User: The target is a polymer-forming cytoskeletal protein from Alphaproteobacteria: MLAFTNAKEKQSPTIIGAGCKLTGDIKTDHVVQIHGHVVGNVTAGTVVIGRGGRVVGRVVAETLFLHGTLDGPATVDTANMFSAAQMTGVLSYRTLNITGNTGLECKLAKRKDKEK

The starting binder is an antibody Fv: VH: EVQLLESGGGLVQPGGSLRLSCAASGFTFSDYAMSWVRQAPGKGLEWVSSINAGDGTTYYADSVKGRFTISRDNSKNTLYLQMNSLRAEDTAVYYCARAYQFGDLPPRYVAVWGQGTTVTVSS VL: QAVLTQPASLSASPGASASLTCTLRSGISVQYRPIYWYQQKPGSPPQYLLRYVTDTDKQQGSGVPSRFSGSKDASANAGILLISGLQSEDEADYYCMISHNSALVFGGGTKLTVL

Structure prediction before any mutation:
């Protein structure tokens, strides 16, 4: 298992650049931007999967911004899905924002609001 | 109605100890992370400690590590802060707050606050 | 260097708007990062106002009037709390907060005076 944010969480990289391929898990309470290819699970405060980015694995976050591809499930509070976003698997969410024309083929599982 | 009621504050000499309690009601206590946030007189807010729901993982501000211990008793719907080796700079109003966590990450924010309990550390 | 920097004070007239800034330290980008805002009146505990990530990813706290809103200034690396239609009851201390390195980190606060 490789952790990009190991001993450097305070100054950890927030960007996995285009052309980068990572096999392993990412866990951080910061923002992670994925413009390359990740095979593994991603847990972060905010996960951004850029247009050319791809994640094969589970995503857990407070907020997800999906412009690229997620092959796997996501558990988030807020999902922000954009044009050309691709996702398979179950999206478990409290708030879902869809912008533009998406071809999503995921199952949606809305959870109750956490308020009260 | 969600309520958080702190108690246990008081006057203590430097080097002394106090245990703060926060009685929670109006929600399923065991489902929520909890935090302590303090405010010195005339100063801003300073996070002190948090405890996760579920696994009970604890987090501490650097200023209190090794001296303060956060704990919870889910059967009593009560959050605790054991404060040892108290210093003058620990003088503050201490607020209990209901925190929100996502997955097994540390708490992300607090939204429901108690009224606070005052701790004064002076000789 | 402080993680979050807020001006100590700000004054504005009733009915006007106030912009309260919260600047993140170099190396901590405001982009995609939730910024949380709190109001505290004298003698009272803080009250959660809102969180802001983007115009489509935001949350108003329970019972918080819509004249309170969030935004960001990316070029200044700052979160912004906007209060429109200022009322005398908006006179308070305002804190921003982020989750950072397993901690809840508050700014120093801004005292807003309405006069």
């Amino acid at each position: 298992m490789l952790a990009f944010t190991n001993a450097k969480e305070k100054q950890s990289p927030t960007i996995i650049g285009a052309g980068c391929k990572l096999t392993g898990d990412i866990k951080t309470d910061h923002v992670v931007q994925i413009h390359g290819h990740v095979v593994g699970n991603v847990t972060a405060g905010t996960v951004v999967i850029g247009r050319g980015g791809r994640v094969v694995g589970r995503v857990v976050a407070e907020t997800l911004f999906l412009h690229g591809t997620l092959d796997g499930p996501a558990t988030v509070d807020t999902a922000n899905m954009f044009s050309a976003a691709q996702m398979t698997g179950v999206l478990s969410y409290r708030t879902l924002n869809i912008t533009g024309n998406t071809g999503l083929e995921c199952k949606l599982a809305k959870r109750k609001d956490k308020e009260k | 109605e969600v309520q958080l009621l702190e108690s246990g504050g008081g006057l203590v000499q430097p080097g002394g100890s106090l245990r703060l309690s926060c009685a929670a009601s109006g929600f399923t206590f065991s489902d929520y992370a909890m935090s302590w946030v303090r405010q010195a007189p005339g100063k801003g807010l300073e996070w002190v400690s948090s405890i996760n729901a579920g696994d009970g993982t604890t987090y501490y501000a650097d200023s209190v590590k090794g001296r303060f211990t956060i704990s919870r008793d889910n059967s009593k719907n009560t959050l605790y802060l054991q404060m040892n080796s108290l210093r003058a700079e620990d003088t503050a109003v201490y607020y209990c707050a209901r925190a929100y966590q996502f997955g097994d990450l540390p708490p992300r924010y607090v939204a429901v606050w108690g009224q606070g309990t005052t701790v004064t550390v002076s000789s | 260097q402080a993680v979050l920097t807020q001006p100590a004070s700000l004054s504005a007239s009733p009915g006007a708007s106030a912009s309260l800034t919260c600047t993140l330290r170099s190396g901590i980008s405001v982009q995609y990062r939730p910024i949380y805002w709190y109001q505290q009146k004298p003698g009272s505990p803080p009250q959660y106002l809102l969180r802001y990530v983007t115009d489509t990813d935001k949350q108003q706290g329970s019972g918080v009037p819509s004249r309170f809103s969030g935004s960001k200034d990316a070029s200044a690396n700052a979160g912004i709390l906007l209060i429109s239609g200022l009322q005398s009851e908006d006179e308070a201390d305002y804190y921003c907060m982020i989750s950072h390195n397993s901690a809840l980190v508050f700014g120093g606060g801004t005292k807003l005076t309405v006069l």

Where does it sit on the target?

Model: Every structure and binding effect here is computed, not measured. Binder residues carry H: or L: for the heavy or light chain, each numbered sequentially, and target residues have no prefix.

CDR-H3 lays H:Leu105 against Asp29, Thr43 and Ala44, while H:Asp104 pairs with Lys27. The acidic Glu62 is held by H:Arg108, L:Arg51 and L:Tyr36. L:Tyr32 and CDR-L2 cover a hydrophobic patch around Phe65, and CDR-L3 meets the loop bearing Asp29 and His30.

User: What does H:F27L/L:H100Y do?

Model: It is expected to enhance affinity, and becomes the current lead. In CDR-L3, L:Tyr100 rests on His30 as the histidine does, but offers a larger ring. In CDR-H1, H:Leu27 grazes Glu115, whereas phenylalanine has no lasting contact. L:Arg33 gains a hydrogen bond to His30, and Thr63 switches partner from L:Arg51 to L:Asp57. This mutant alone cannot separate the two edits.

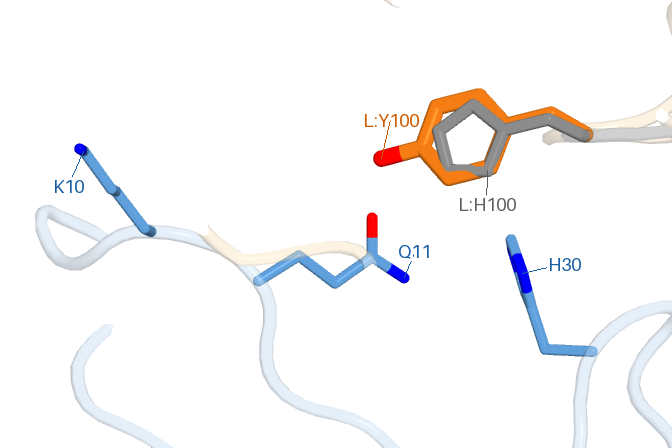
L:H100Y beside Lys10, Gln11 and His30, with the old side chain gray, the new one orange and target residues blue. In every panel, a dashed line is a polar contact in that particular model; the text counts only contacts that most of the models share.

User: How about H:A111D/L:S102G?

Model: Predicted binding is stronger, so both edits are kept. L:Gly102 preserves the serine's backbone hydrogen bond to Asp29, which needs no side chain. In CDR-H3, neither H:Ala111 nor H:Asp111 touches the target steadily here. H:Val2 and H:Leu27 settle against Glu115, while H:Pro106 leaves Asp29. Contacts at the edited positions do not explain the gain.

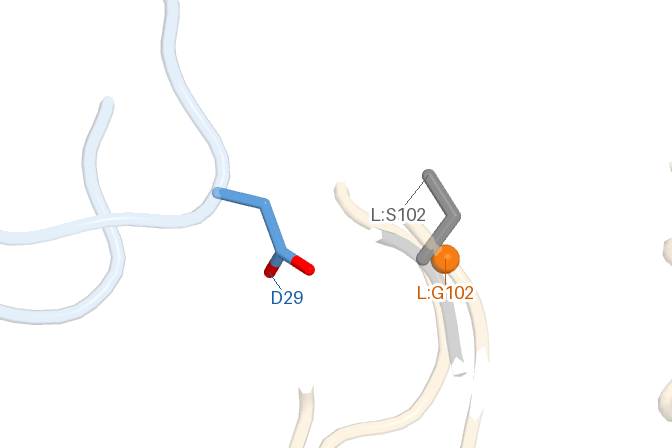
L:S102G beside the target's Asp29.

User: And H:L27F/L:R33T?

Model: Computed binding goes down sharply, and the current lead stands. H:Phe27 merely brushes Lys116 where leucine lies against Glu115, and H:Val2 and H:Thr28 also let go of Glu115. In CDR-L1, L:Thr33 leans on His30, replacing the arginine's glancing contacts with Gln11, His30 and Val31. A looser hold on the target's C-terminal tail may contribute, though either edit could be responsible.

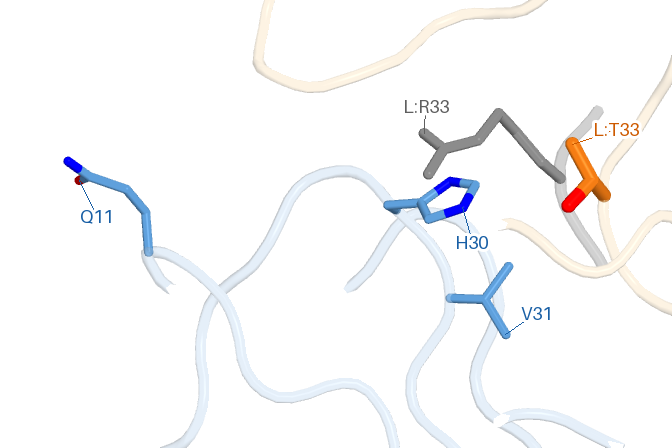
L:R33T with the target's Gln11, His30 and Val31.

User: What happens with H:L27F alone?

Model: Predicted binding is weaker, so leucine stays. Phenylalanine gives up the contact with Glu115, as does H:Val2, and H:Tyr32 and H:Arg98 lose their hydrogen bonds to its backbone. The smaller, more flexible leucine probably lets the tail settle among these residues. The steeper fall in the previous mutant suggests that L:R33T adds a cost there.

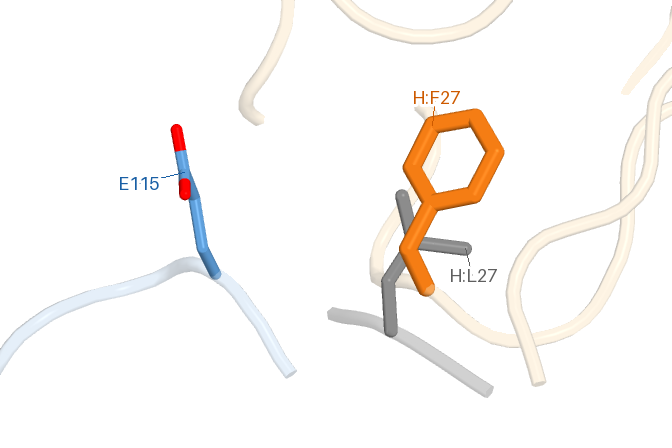
H:L27F near the target's Glu115.

User: What about H:L27F/H:G103E?

Model: This pair is expected to reduce affinity and is set aside. In CDR-H3, H:Gly103 only skims Val60, while glutamate lies against Val60 and Thr75 and forms a salt bridge with Arg111. However, H:Phe27 shifts from Glu115 to Lys116, and H:Val2 and H:Thr28 lose Glu115 too. Since H:L27F is unfavorable by itself, the glutamate need not be harmful, but its new contacts do not make up the loss.

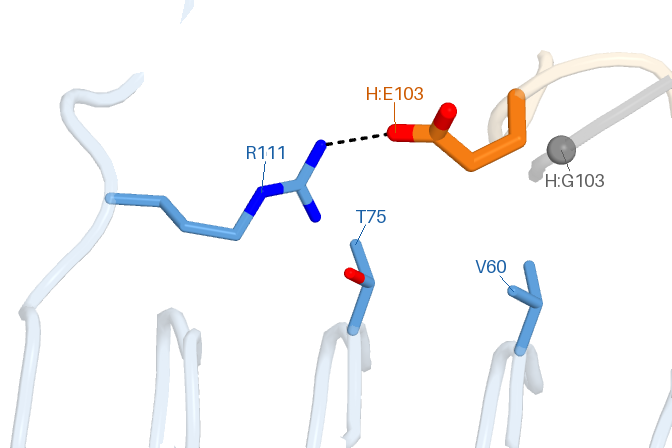
H:G103E with the target's Val60, Thr75 and Arg111.

User: How does H:R108Y fare?

Model: It is predicted to destabilize the complex, so arginine remains. From CDR-H3, tyrosine keeps the hydrogen bond to the Asp29 backbone, adds one to the Gly45 backbone, and rests against Gly45 and Glu62. Being neutral, it cannot reproduce the arginine's salt bridge with Glu62. That pairing appears to be worth more than the added hydrogen bond.

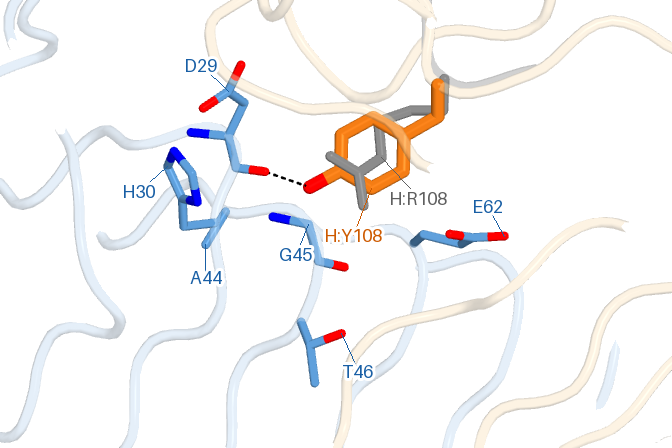
H:R108Y among the target's Asp29, Gly45, Glu62 and their neighbors.

User: What does H:F102V do?

Model: Computed binding goes up, and this mutant becomes the current lead. H:Phe102, in CDR-H3, contacts Ala61, Glu62 and Asp77. Valine keeps those and also reaches Thr75 and Val76. Meanwhile H:Leu105 gains Ala61, H:Pro106 returns to Asp29, and L:Pro34 meets Glu62. A smaller residue touching more of the target suggests that the bulky ring holds the loop away from these strands.

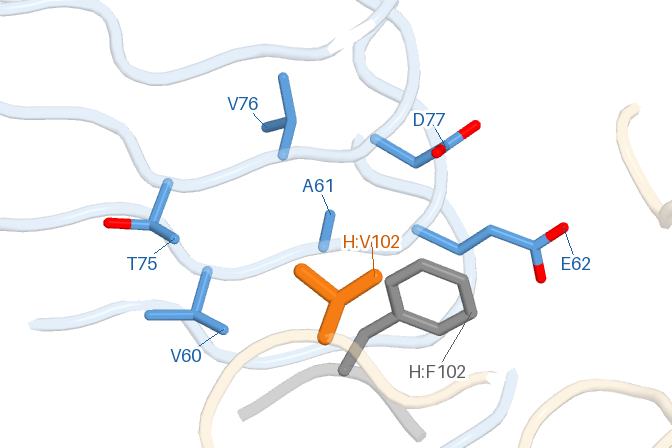
H:F102V with the target's Val60, Ala61, Glu62, Thr75, Val76 and Asp77.

User: And L:I28F/L:Y32W?

Model: Predicted binding is reduced, and neither CDR-L1 edit is kept. L:Phe28 presses on Gln11, which isoleucine hardly reaches. L:Trp32 retains the tyrosine's contacts with Val31, Gln33, Val48 and Phe65 and its backbone hydrogen bond to Thr46. L:Arg51 even gains a salt bridge with Asp77 and a hydrogen bond to Thr78. The contacts do not account for the decline.

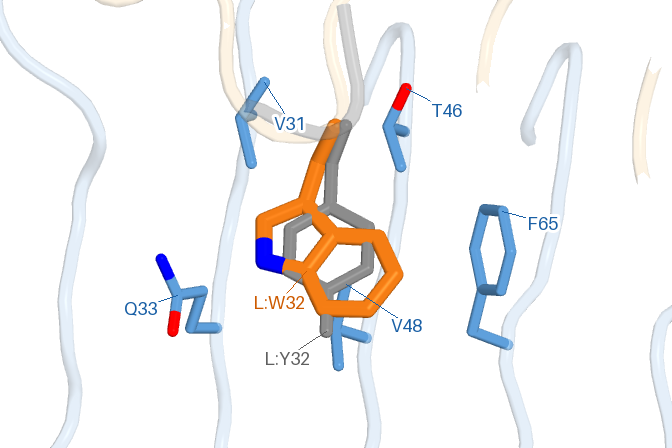
L:Y32W with the target's Val31, Gln33, Thr46, Val48 and Phe65.

User: What about L:G102N?

Model: Predicted binding is essentially unchanged, so the current lead keeps glycine. Asparagine makes the same backbone hydrogen bond to Asp29, although H:Leu105 slips off that residue. Serine, glycine and asparagine all support this bond, consistent with a position that works mainly through its backbone.

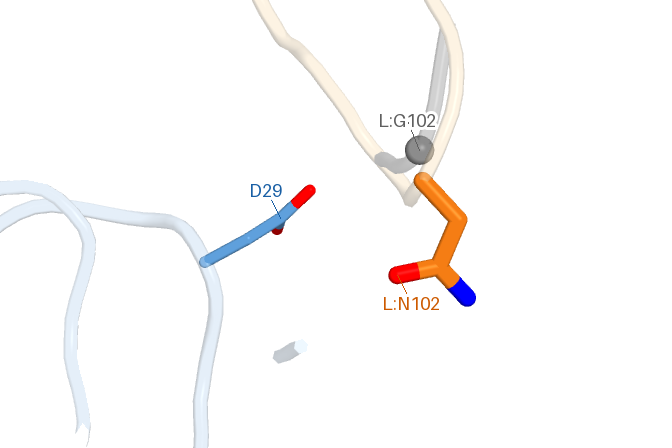
L:G102N beside the target's Asp29.

User: How does H:L105R turn out?

Model: It is expected to reduce affinity greatly, and leucine is retained. H:Leu105 fits against Asp29, Thr43, Ala44 and Ala61. Arginine trades Ala61 for Val60, forms a salt bridge with Asp29 and hydrogen-bonds to the backbones of Thr28 and Ala44. Elsewhere, H:Val2 loses Glu115 and Lys116. This patch of mostly small side chains probably suits a nonpolar partner, as the new bonds may not repay the cost of stripping water from a charged group.

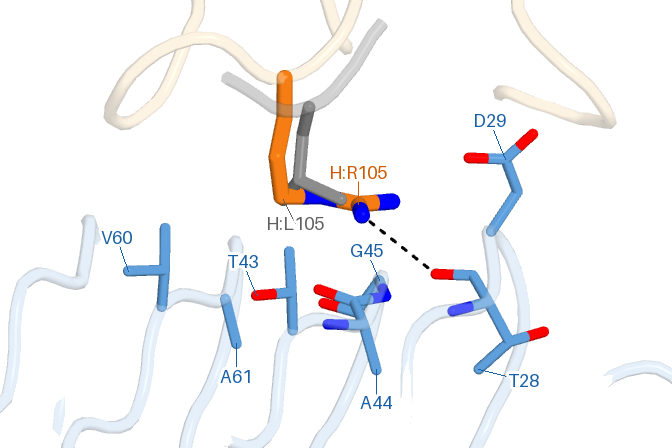
H:L105R among the target's Thr28, Asp29, Thr43, Ala44, Val60 and Ala61.

User: What happens with H:Y32G/H:R108K?

Model: Predicted binding is much weaker, and the pair is dropped. In CDR-H1, H:Tyr32 lies along Lys114 and Glu115 and hydrogen-bonds to the latter's side chain and backbone. Glycine leaves only a faint touch on Lys114, and H:Val2 and H:Leu27 lose tail contacts too. H:Lys108 still touches Glu62 but makes no salt bridge despite its charge, perhaps lacking the reach of arginine's guanidinium group. Both losses could matter.

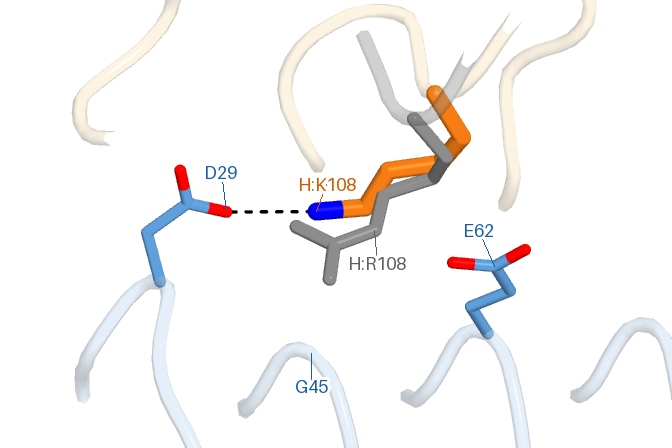
H:R108K with the target's Asp29, Gly45 and Glu62.

User: And H:Y32W/L:R33Y?

Model: These edits are predicted to destabilize the complex strongly, so the current lead stands. H:Trp32 stays on Lys114 but loses the tyrosine's packing and hydrogen bonds with Glu115, from which H:Val2 and H:Leu27 also part. L:Tyr33 keeps the arginine's hydrogen bond to His30 and adds contact with Val31. The disturbed tail is a plausible cause, though neither edit is tested alone.

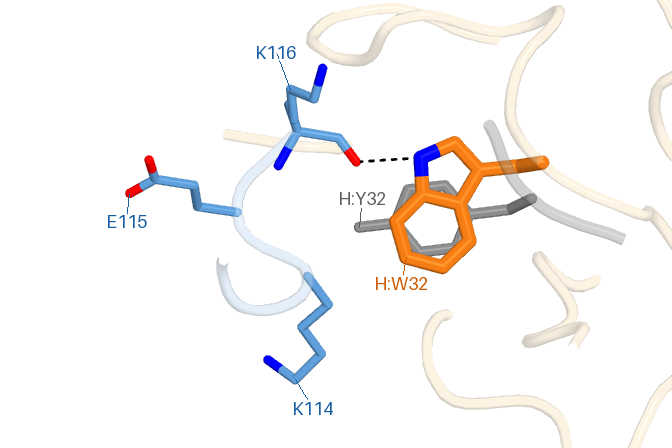
H:Y32W with the target's Lys114, Glu115 and Lys116.

User: What does H:D104N/L:Y36L do?

Model: Computed binding goes down, and neither edit carries forward. Neutral H:Asn104 gives up the aspartate's salt bridge and only grazes Lys27, Thr43 and Val60. In CDR-L1, L:Leu36 has no hydroxyl to replace the tyrosine's hydrogen bond to Glu62. H:Arg108 picks up a salt bridge with Asp29, but this apparently does not compensate. Each edit removes a partner for a charged target residue, and their shares are unknown.

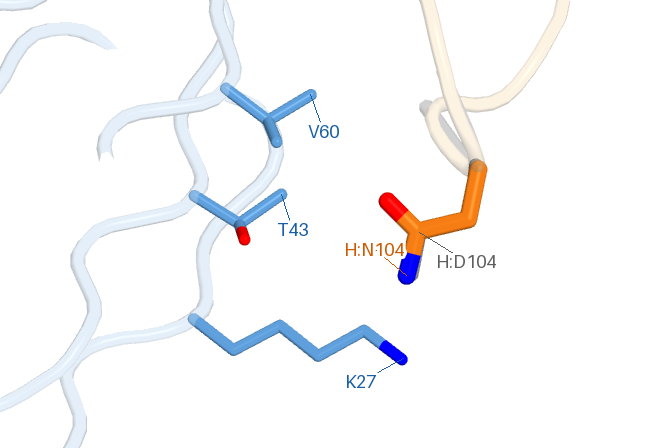
H:D104N with the target's Lys27, Thr43 and Val60.

User: How about H:R98Y?

Model: Predicted binding is reduced, so arginine stays. At the base of CDR-H3, H:Arg98 donates a hydrogen bond to the Glu115 backbone, whereas tyrosine finds no lasting contact. H:Val2 releases Lys116 and H:Thr28 loses its backbone bond to Glu115, although H:Leu27 gains Lys114. The arginine seems to help position the tail for its neighbors.

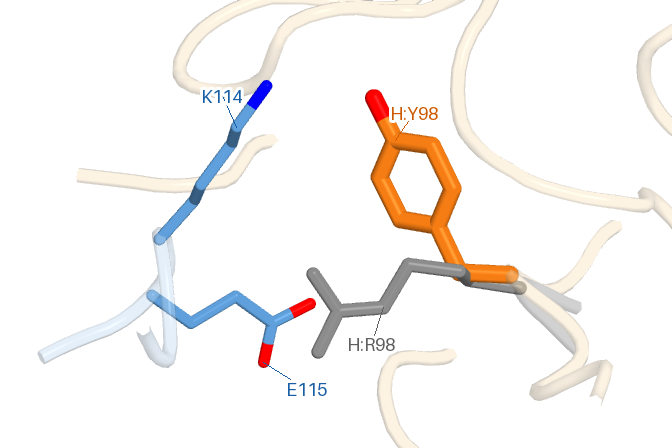
H:R98Y near the target's Lys114 and Glu115.

User: What about L:Y32I?

Model: The edit is expected to reduce affinity by a wide margin and is not kept. Isoleucine preserves the backbone hydrogen bond to Thr46 and rests on Val31 and Thr46, but loses the tyrosine's contacts with Gln33, Val48 and Phe65. Hydrophobicity alone seems insufficient, and spanning this patch probably takes the length and flat face of an aromatic ring.

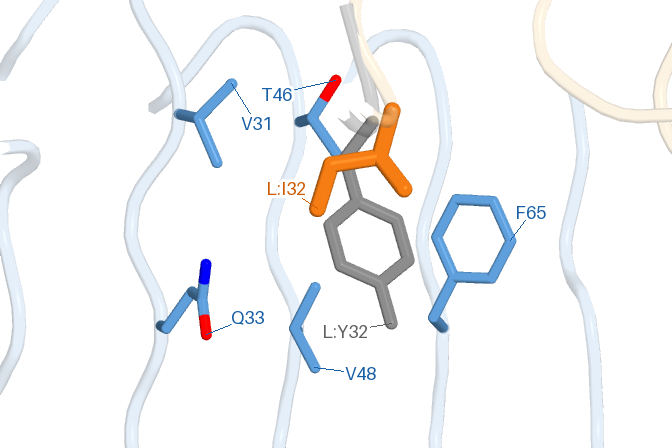
L:Y32I with the target's Val31, Gln33, Thr46, Val48 and Phe65.

User: And H:L105V/L:D57L?

Model: Predicted binding is far weaker, and the current lead is unchanged. The mutant cannot be placed reliably on the target, so its contacts are unknown. Valine shortens the side chain covering Asp29, Thr43, Ala44 and Ala61. In CDR-L2, L:Asp57 lies against Phe65, Thr78 and Asn80 and hydrogen-bonds to Thr63 and Asn80, bonds a leucine side chain cannot make. Either edit might be responsible.

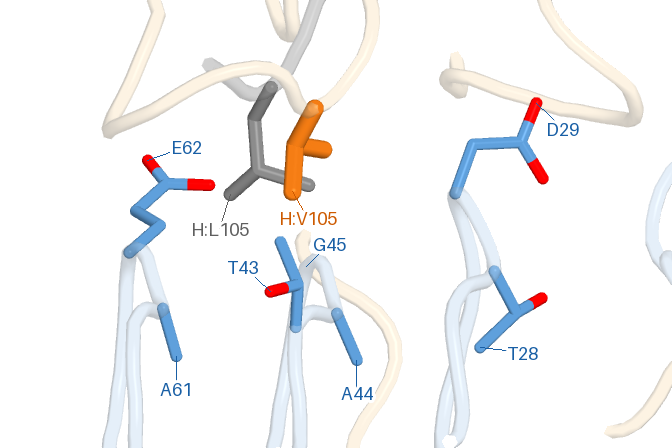
H:L105V with the target's Asp29, Thr43, Ala44, Ala61 and their neighbors.

User: Which design is best overall?

Model: The one carrying H:F27L/H:F102V/H:A111D/L:H100Y/L:S102G. Its predicted binding is much stronger than the starting design's, and its interface is modelled with confidence.

Its sequence is: VH: EVQLLESGGGLVQPGGSLRLSCAASGLTFSDYAMSWVRQAPGKGLEWVSSINAGDGTTYYADSVKGRFTISRDNSKNTLYLQMNSLRAEDTAVYYCARAYQVGDLPPRYVDVWGQGTTVTVSS VL: QAVLTQPASLSASPGASASLTCTLRSGISVQYRPIYWYQQKPGSPPQYLLRYVTDTDKQQGSGVPSRFSGSKDASANAGILLISGLQSEDEADYYCMISYNGALVFGGGTKLTVL

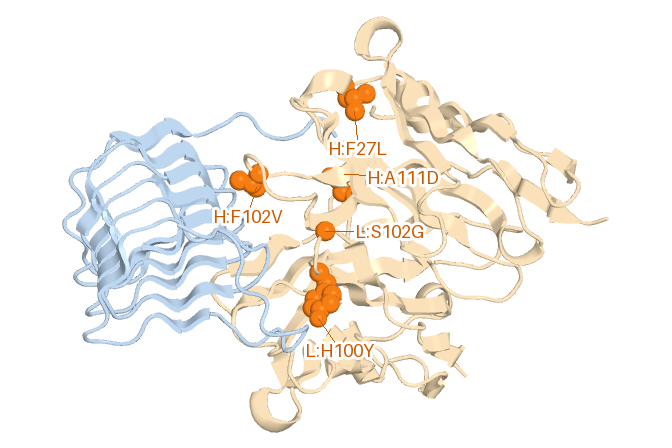
The whole final complex, with the target pale blue, the binder pale orange and side chains that differ from the start as orange spheres.

User: What does this target want from a binder?

Model: The predictions favor moderately sized nonpolar side chains where CDR-H3 meets the strands: valine over phenylalanine at H:102, and leucine over arginine at H:105. They favor keeping L:Tyr32 across Val48 and Phe65, and the salt bridge from H:Arg108 to Glu62, where L:Arg51 and L:Tyr36 join it. Support for L:Tyr36, for H:Asp104 at Lys27 and for L:Asp57 at Thr63 and Asn80 comes only from paired edits.

They also favor holding the tail, Lys114 to Lys116, with the aliphatic H:Val2 and H:Leu27 and hydrogen bonds from H:Thr28, H:Tyr32 and H:Arg98. In the final complex, H:Asp111 adds a salt bridge with Lys114. At the Asp29 and His30 loop, L:Tyr100 supplies a ring, while L:102 tolerates glycine or asparagine.

The predictions argue against phenylalanine at H:27, tyrosine at H:98 or H:108, and isoleucine at L:32. They also discourage choosing a side chain just for its extra polar bonds when it disrupts an existing salt bridge, a nonpolar fit or the hold on the tail.